# Side-chain replacements in a nanobody against a DUF5640 protein

The target was a DUF5640 domain-containing protein from Bacilli, possibly one domain of a longer chain. Its site consisted mainly of strands, with adjoining loops and a helical stretch. All structures and binding outcomes here were computed by a structure prediction model, and none was measured.

Target sequence: MSCFAFFTIFLLTACGASTQDNLQSQKWNVVATNGEAYTASFGQDTITFTFAGISMGFSYSIDGDVLTMERQDSDEGPISFNIEKNSDEYTFTAQTEDVKDQYGDLTLSEAK

Starting nanobody, the first parent: EVQLVESGGGLVQAGGSLRLSCVASGIDFKFNQVAWYRQPPGNERDWVATIFLGASFLADSVKGRFTVSRDNAKNTLYLQMNSLEPEDTATYYCWDYENEIWGQGTLVTVSS

Modelled complex:
Amino acid sequence: MSCFAFFTIFLLTACGASTQDNLQSQKWNVVATNGEAYTASFGQDTITFTFAGISMGFSYSIDGDVLTMERQDSDEGPISFNIEKNSDEYTFTAQTEDVKDQYGDLTLSEAK
Amino acid sequence: EVQLVESGGGLVQAGGSLRLSCVASGIDFKFNQVAWYRQPPGNERDWVATIFLGASFLADSVKGRFTVSRDNAKNTLYLQMNSLEPEDTATYYCWDYENEIWGQGTLVTVSS
Repeated sequence: MSCFAFFTIFLLTACGASTQDNLQSQKWNVVATNGEAYTASFGQDTITFTFAGISMGFSYSIDGDVLTMERQDSDEGPISFNIEKNSDEYTFTAQTEDVKDQYGDLTLSEAK
Repeated sequence: EVQLVESGGGLVQAGGSLRLSCVASGIDFKFNQVAWYRQPPGNERDWVATIFLGASFLADSVKGRFTVSRDNAKNTLYLQMNSLEPEDTATYYCWDYENEIWGQGTLVTVSS
């Protein structure tokens, strides 16, 4: 997303969309190495994963290239991925073996 | 070749219990989503239970009476059915969402 080109001092800091802004701008098709496929919608503080009419919500934050999420209704610990963008896709690579076993590595592509 | 084989069905009195198994070959449940459906006599197949991102989801009509679980080492999906009612009489099927394959089904008959 391009910044406006007008001449102000604050203009210097208003360029480009963040990763979080881009993820929030649309729905994503997710294919995971754990064998699951679903859709993802990124809200302000929550990711919703939807499969066959079933939705699960996770609170999330992004710090640099790291996404951390937690299930909203569980004491399960934080779930972290490394984010990489490749063209129009994102790859979320699990940071731990436990996360990879349960959630997999994720490939997100634009829905439709 | 992908196959799903259900077993554990039979004739049981109301109030009884049964445990169904769905064993897969040619796929790894770690990499595929599989769910339980049932088809009552003369009716369409209805969704019963699935596991999504490690959490169990069940149809309202069976909540509190049925439990779904998965054993990835045995490549098996289970359905524990308790407090069975005559309305639970159906052929129970596994469905693999990715390959769009049904098992052959296992008949459960609940007598009053």

Numbering runs sequentially along each chain, not by an antibody scheme. Replacements were always in the nanobody, and each candidate was compared with its parent, the best design up to then.

## 1. Positions 31, 52 and 57

Changing phenylalanine 31 to methionine, phenylalanine 52 to tyrosine and phenylalanine 57 to tyrosine sharply reduced predicted binding. In the parent, CDR1 residue Phe31 lay against target Asn34 and Gly35. In CDR2, Phe52 covered a patch including target Tyr38, Phe49 and Phe51, while Phe57 met target Ile54 and Met56. Burying new hydroxyls may have been costly, but the candidate could not be placed reliably and no replacement was isolated.

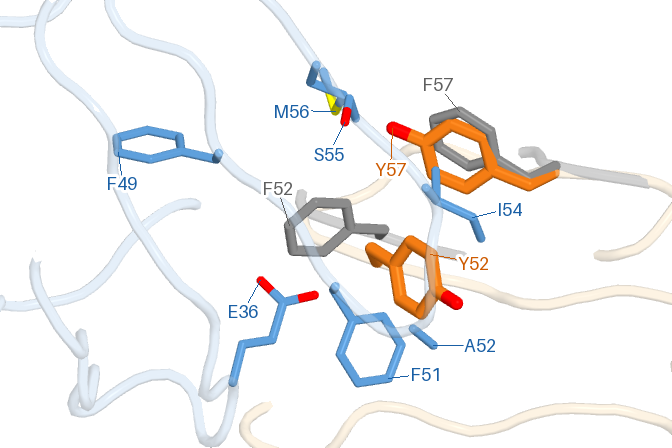
Phenylalanines 52 and 57 to tyrosine, overlaid on the parent's pose near target Phe49, Phe51, Ile54 and Met56, with old side chains gray, new ones orange and target residues blue. The close-ups each come from a single predicted structure, whose polar contacts are dashed; only those that persist from model to model count as bonds in the text.

## 2. Positions 31, 33 and 57

With phenylalanine 31 to asparagine, glutamine 33 to tyrosine and phenylalanine 57 to leucine, the candidate scored far below the parent. In CDR1, Tyr33 hydrogen-bonded to target Glu36 but gave up Gln33's bond to the target Ala37 backbone. Asn31 only grazed the target, Leu57 no longer reached target Ile54, and nanobody Leu53 lost its backbone bond to Glu36. Any of these losses could have contributed.

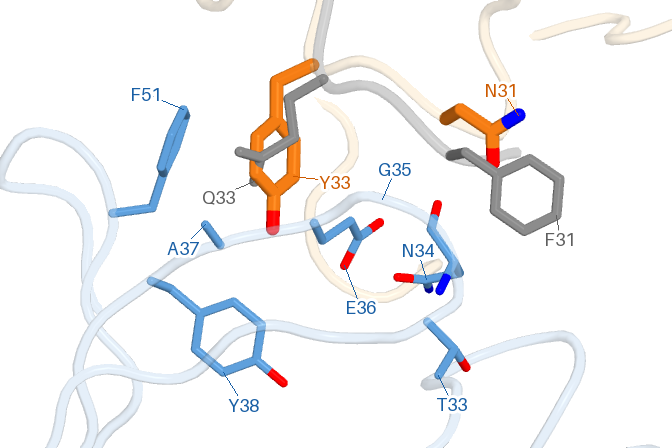
Glutamine 33 to tyrosine and phenylalanine 31 to asparagine, beside target Asn34, Glu36, Ala37 and Phe51.

## 3. Position 33

Computed binding fell steeply on changing glutamine 33 to lysine. Gln33 had rested on target Glu36 and Phe51 while bonding to the Ala37 backbone. Lysine offered a charge complementary to Glu36, yet no dependable pose emerged, so a nearby opposite charge was apparently not enough.

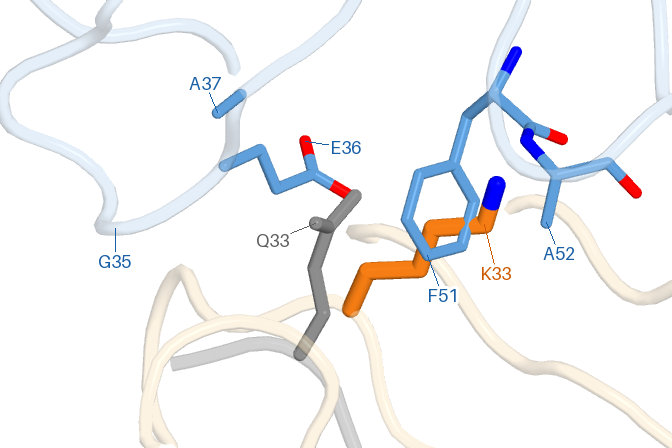
Glutamine 33 to lysine, overlaid on the parent's pose near target Glu36, Ala37 and Phe51.

## 4. Position 97

Tyrosine 97 to glutamate, in CDR3, was greatly inferior by the score. The ring had covered target Phe51 and Ala52, whereas glutamate reached only Phe51. A carboxylate was probably a poor match for this nonpolar surface.

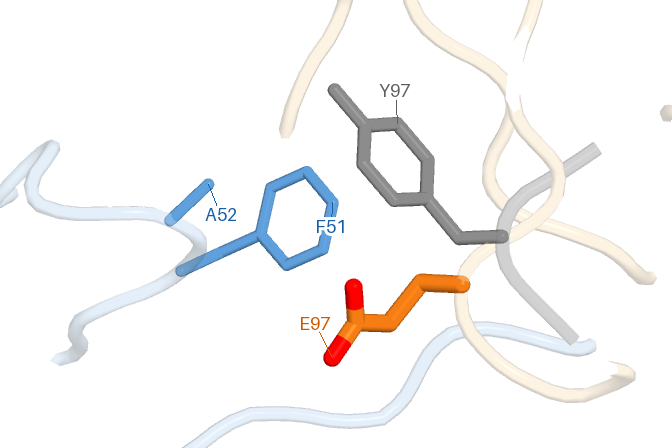
Tyrosine 97 to glutamate, beside target Phe51 and Ala52.

## 5. Positions 30, 31 and 33

Lysine 30 to glutamine, phenylalanine 31 to histidine and glutamine 33 to tyrosine together reduced predicted binding. Position 30 remained peripheral. His31 gained a hydrogen bond to the target Asn34 backbone, Tyr33 again traded the Ala37 bond for one to target Glu36, and nanobody Leu53 left target Phe58. The new bonds apparently did not offset the disruption.

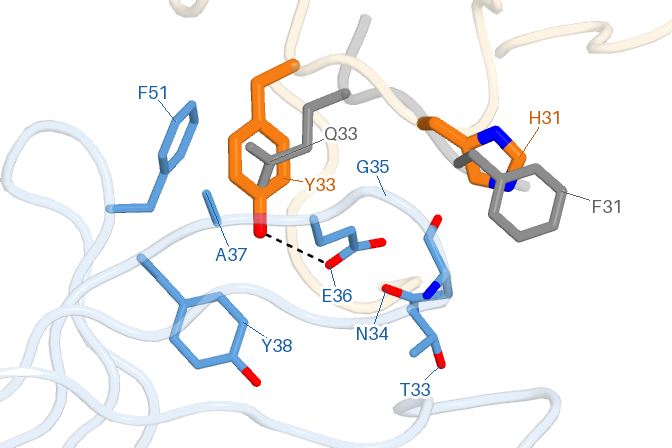
Glutamine 33 to tyrosine and phenylalanine 31 to histidine, near target Asn34, Gly35, Glu36 and Ala37.

## 6. Position 98

Glutamate 98 to arginine, in CDR3, improved predicted binding, and this candidate became the parent. Both residues merely brushed target Gly35, so direct contacts did not explain the gain. Reversing the charge may have relieved repulsion from target Glu36.

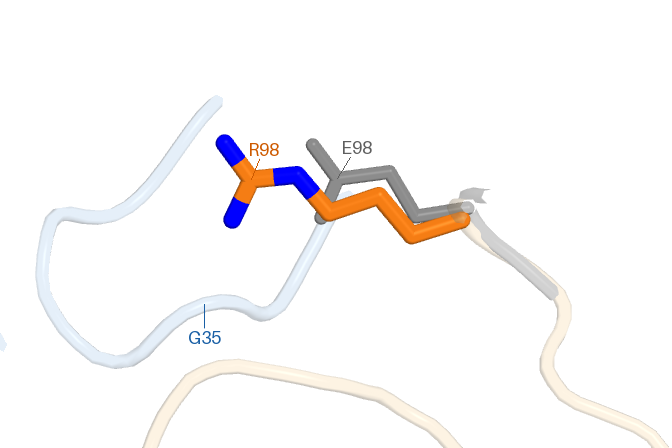
Glutamate 98 to arginine, near target Gly35.

## 7. Position 53

Leucine 53 to phenylalanine, in CDR2, was expected to hurt binding considerably. The ring kept leucine's contacts with target Tyr38, Phe49, Met56, Phe58 and Tyr103, and the backbone bond to Glu36 survived. However, nanobody Ala55 came off target Met56, suggesting that the extra bulk displaced the loop.

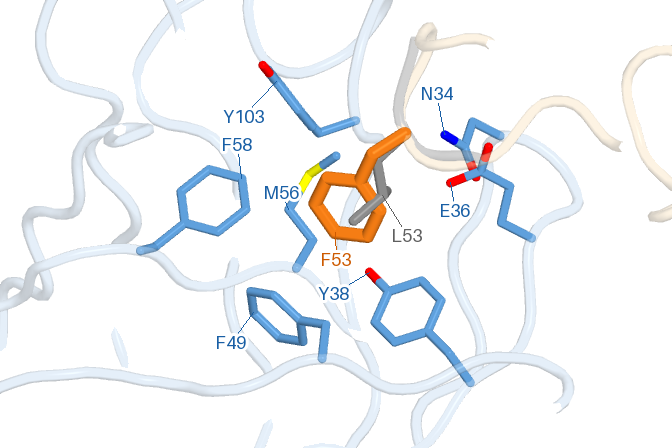
Leucine 53 to phenylalanine, among target Tyr38, Phe49, Met56, Phe58 and Tyr103.

## 8. Position 52

Phenylalanine 52 to tryptophan scored far below the parent. The larger ring added target Ile54 to its contacts, and nanobody Phe31 and Thr50 reached target Asp101 and Ile54, respectively. Meanwhile, nanobody Leu53 lost its Glu36 bond and Phe58 contact, and Ala55 left target Met56. With these neighbors, the indole seemed to disturb more than it added.

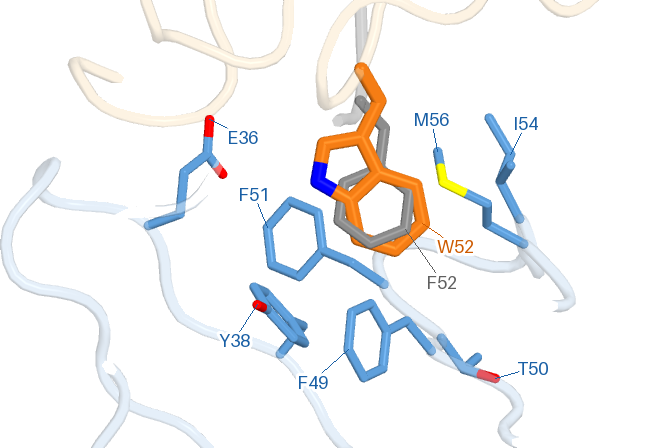
Phenylalanine 52 to tryptophan, against target Tyr38, Phe49, Phe51, Ile54 and Met56.

## 9. Position 57

Computed binding dropped heavily with phenylalanine 57 to glycine. Without the ring, contact with target Met56 vanished and Ile54 was scarcely touched. This probably uncovered a hydrophobic patch and may also have loosened CDR2.

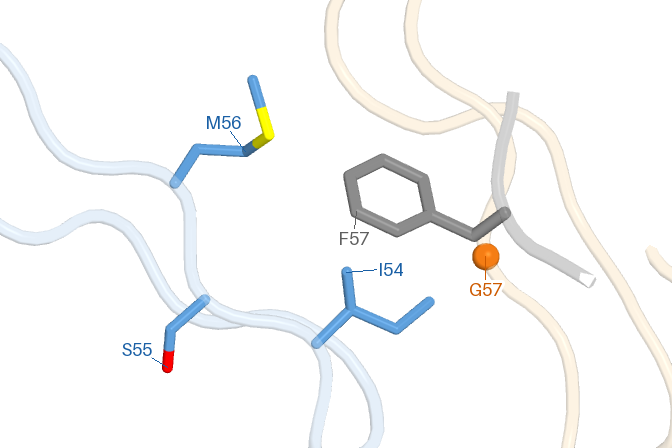
Phenylalanine 57 to glycine, beside target Ile54, Ser55 and Met56.

## 10. Positions 32, 97 and 98

The candidate combining asparagine 32 to glutamine, tyrosine 97 to threonine and arginine 98 to serine was far inferior by the score. Positions 32 and 98 stayed marginal, while Thr97 lost target Ala52. Nanobody Thr50 newly met target Phe51, but this apparently could not make up for losing the ring, the positive charge, or both.

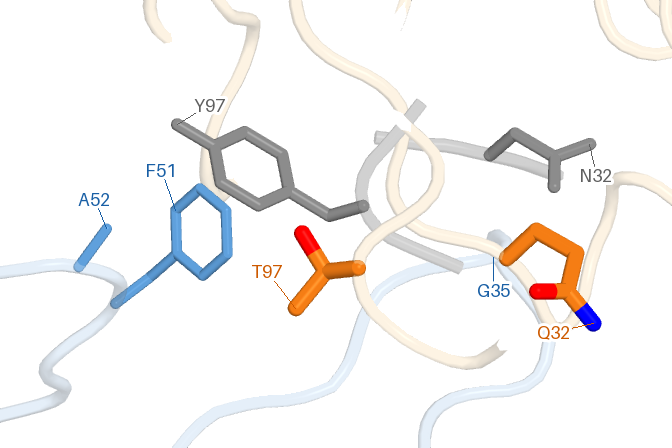
Tyrosine 97 to threonine and asparagine 32 to glutamine, near target Gly35, Phe51 and Ala52.

## 11. Position 53

Leucine 53 to valine greatly reduced predicted binding. Valine retained the backbone bond to target Glu36 and most of the packing but fell short of target Phe58. Its short, beta-branched side chain probably filled the space poorly.

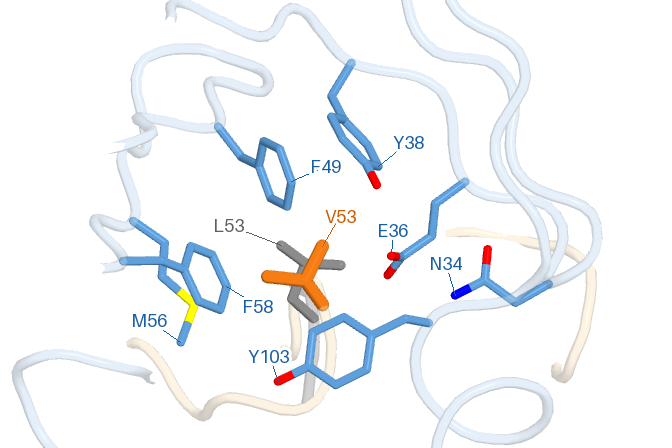
Leucine 53 to valine, among target Tyr38, Phe49, Met56, Phe58 and Tyr103.

## 12. Position 53

Leucine 53 to glutamine left predicted binding essentially unchanged, and the parent was kept. Glutamine also missed target Phe58, but added a side-chain hydrogen bond to target Glu36 and a backbone bond to target Arg71. Nanobody Arg98 also bonded to the target Gly35 backbone. These polar gains may have balanced the lost packing.

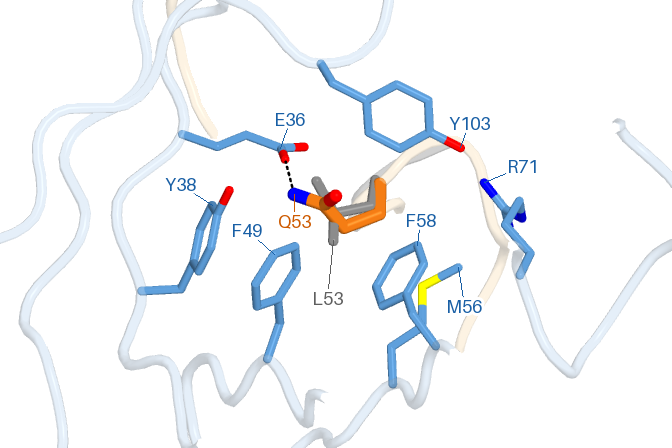
Leucine 53 to glutamine, near target Glu36, Tyr38, Phe58 and Arg71.

## 13. Positions 31, 33 and 34

Phenylalanine 31 to tyrosine, glutamine 33 to proline and valine 34 to isoleucine jointly sent computed binding far down. Tyr31 shifted from target Asn34 to Gly35, and position 34 still made no lasting contact. Pro33, which cannot donate hydrogen bonds, kept target Phe51 but lost Glu36 and Ala37, and CDR2 packing also thinned. Proline was a plausible cause but was not tested alone.

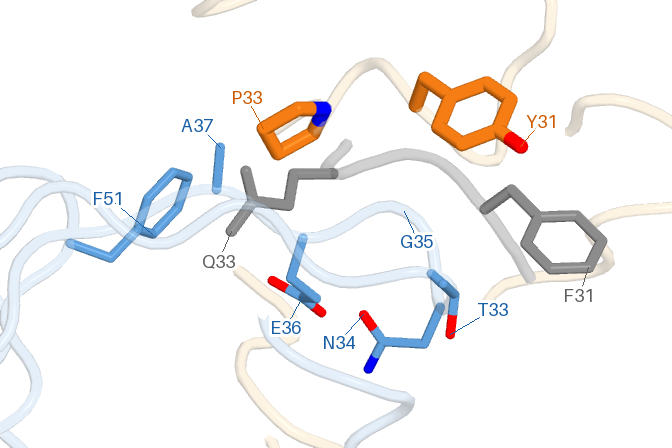
Glutamine 33 to proline and phenylalanine 31 to tyrosine, near target Asn34, Gly35, Glu36 and Phe51.

## 14. Position 97

On its own, tyrosine 97 to threonine scored well below the parent. Like glutamate, threonine touched target Phe51 but not Ala52. The large loss with a neutral residue suggested that the ring's coverage mattered, beyond simply avoiding charge.

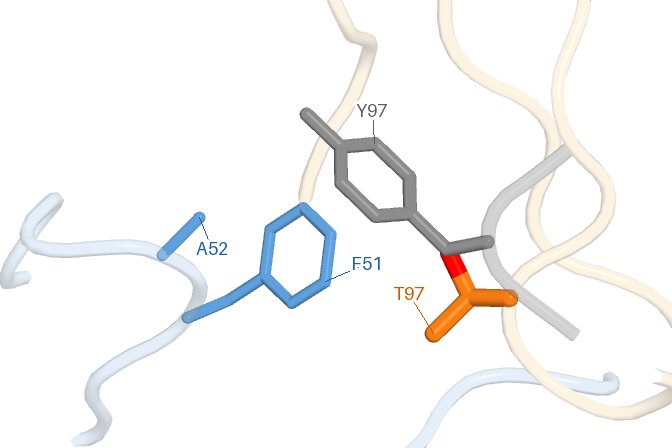
Tyrosine 97 to threonine, beside target Phe51 and Ala52.

## 15. Positions 31, 33 and 52

Phenylalanine 31 to asparagine, glutamine 33 to serine and phenylalanine 52 to tryptophan were together superior by the score, and all were carried forward. Asn31 stayed against target Asn34. Ser33 gave up the Ala37 bond but held target Glu36 through both backbone and side chain. Trp52 again reached target Ile54, with the same CDR2 losses as in candidate 8.

Because tryptophan alone had scored poorly, its context evidently mattered. The smaller CDR1 residues may have made room, with Ser33 replacing the hold on Glu36 that Leu53 lost, but their separate contributions were not tested.

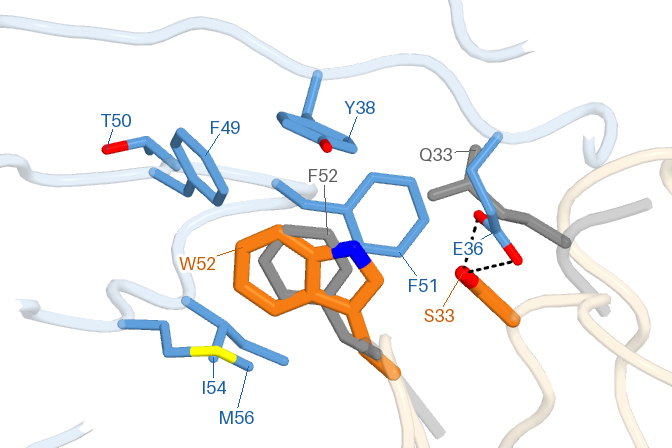
Phenylalanine 52 to tryptophan and glutamine 33 to serine, near target Glu36, Tyr38, Phe51 and Ile54.

## 16. Position 54

Glycine 54 to serine, in CDR2, scored level with the parent and was not adopted. Glycine had grazed target Arg71, whereas serine rested on target Gln102. This contact appeared to add little.

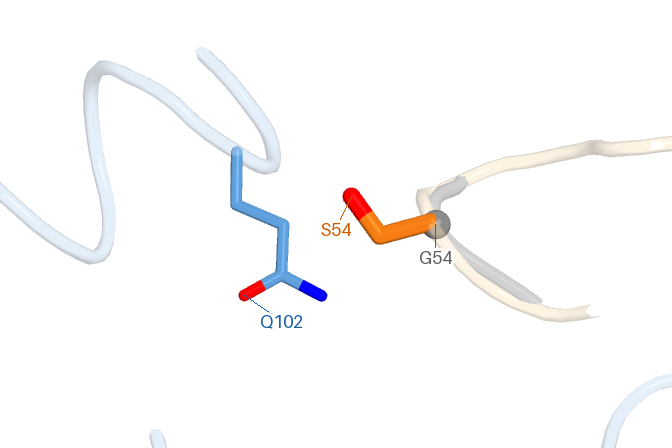
Glycine 54 to serine, beside target Gln102.

## 17. Position 32

Computed binding went up with asparagine 32 to arginine, in CDR1, giving a new parent. Neither residue more than skimmed target Glu36, so the contacts offered no clear explanation. Longer-range attraction to that carboxylate was one possibility.

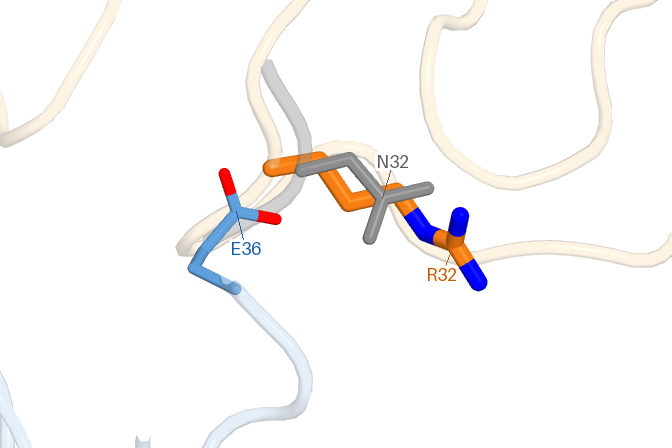
Asparagine 32 to arginine, near target Glu36.

## 18. Position 58

Predicted binding was about the same after changing leucine 58 to serine, so the parent stayed. Neither side chain at this CDR2 position made sustained contact with the target, consistent with the neutral result.

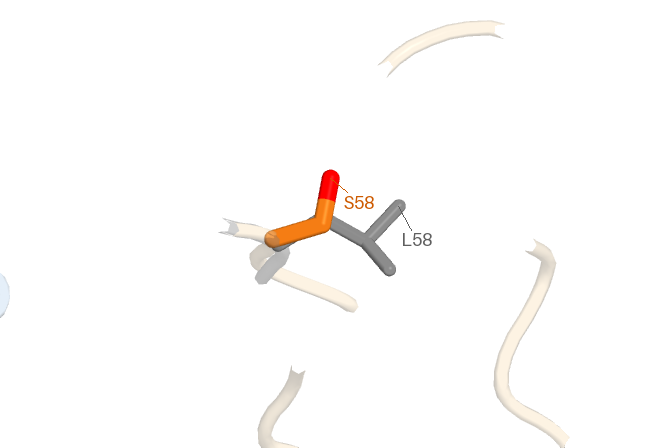
Leucine 58 to serine, with no target residue close enough to be drawn.

## The final design and what the predictions favor

Candidate 17 was the best overall, with a confidently modelled interface and predicted binding far above the start. It carried the replacements Asn31, Arg32, Ser33, Trp52 and Arg98.

Final sequence: EVQLVESGGGLVQAGGSLRLSCVASGIDFKNRSVAWYRQPPGNERDWVATIWLGASFLADSVKGRFTVSRDNAKNTLYLQMNSLEPEDTATYYCWDYRNEIWGQGTLVTVSS

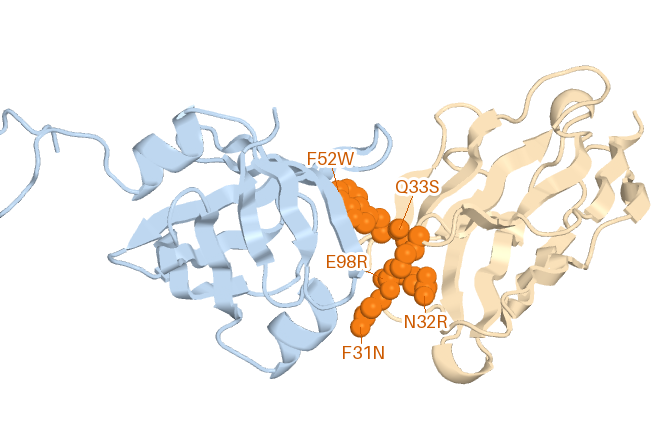
The final complex, with the target pale blue, the nanobody pale orange and side chains that differ from the start shown as orange spheres.

The predictions favor broad coverage of the target's nonpolar strand surface. Nanobody Trp52 and Leu53 shared target Tyr38, Phe49 and Met56, while Phe57 covered Ile54 and Met56, supported at Ile54 by Trp47 and Thr50. Tyr97 spanned target Phe51 and Ala52. Positions 57 and 97 appeared to need large rings, and position 53 a medium side chain such as leucine or glutamine.

Around target Glu36, the predictions favor a small hydrogen-bonding residue at nanobody position 33 and arginines at 32 and 98. In the final model, Ser33 bonded to Glu36, Arg98 formed a salt bridge with it and bonded to the target Asn34 backbone, and Asn31 bonded to the target Asp101 backbone.

The computed results argue against lysine at 33, phenylalanine or valine at 53, glycine at 57, and glutamate or threonine at 97. Tyrosine and proline at 33 remain suspect, though seen only in combinations. Tryptophan at 52 was favored only alongside the smaller Asn31 and Ser33.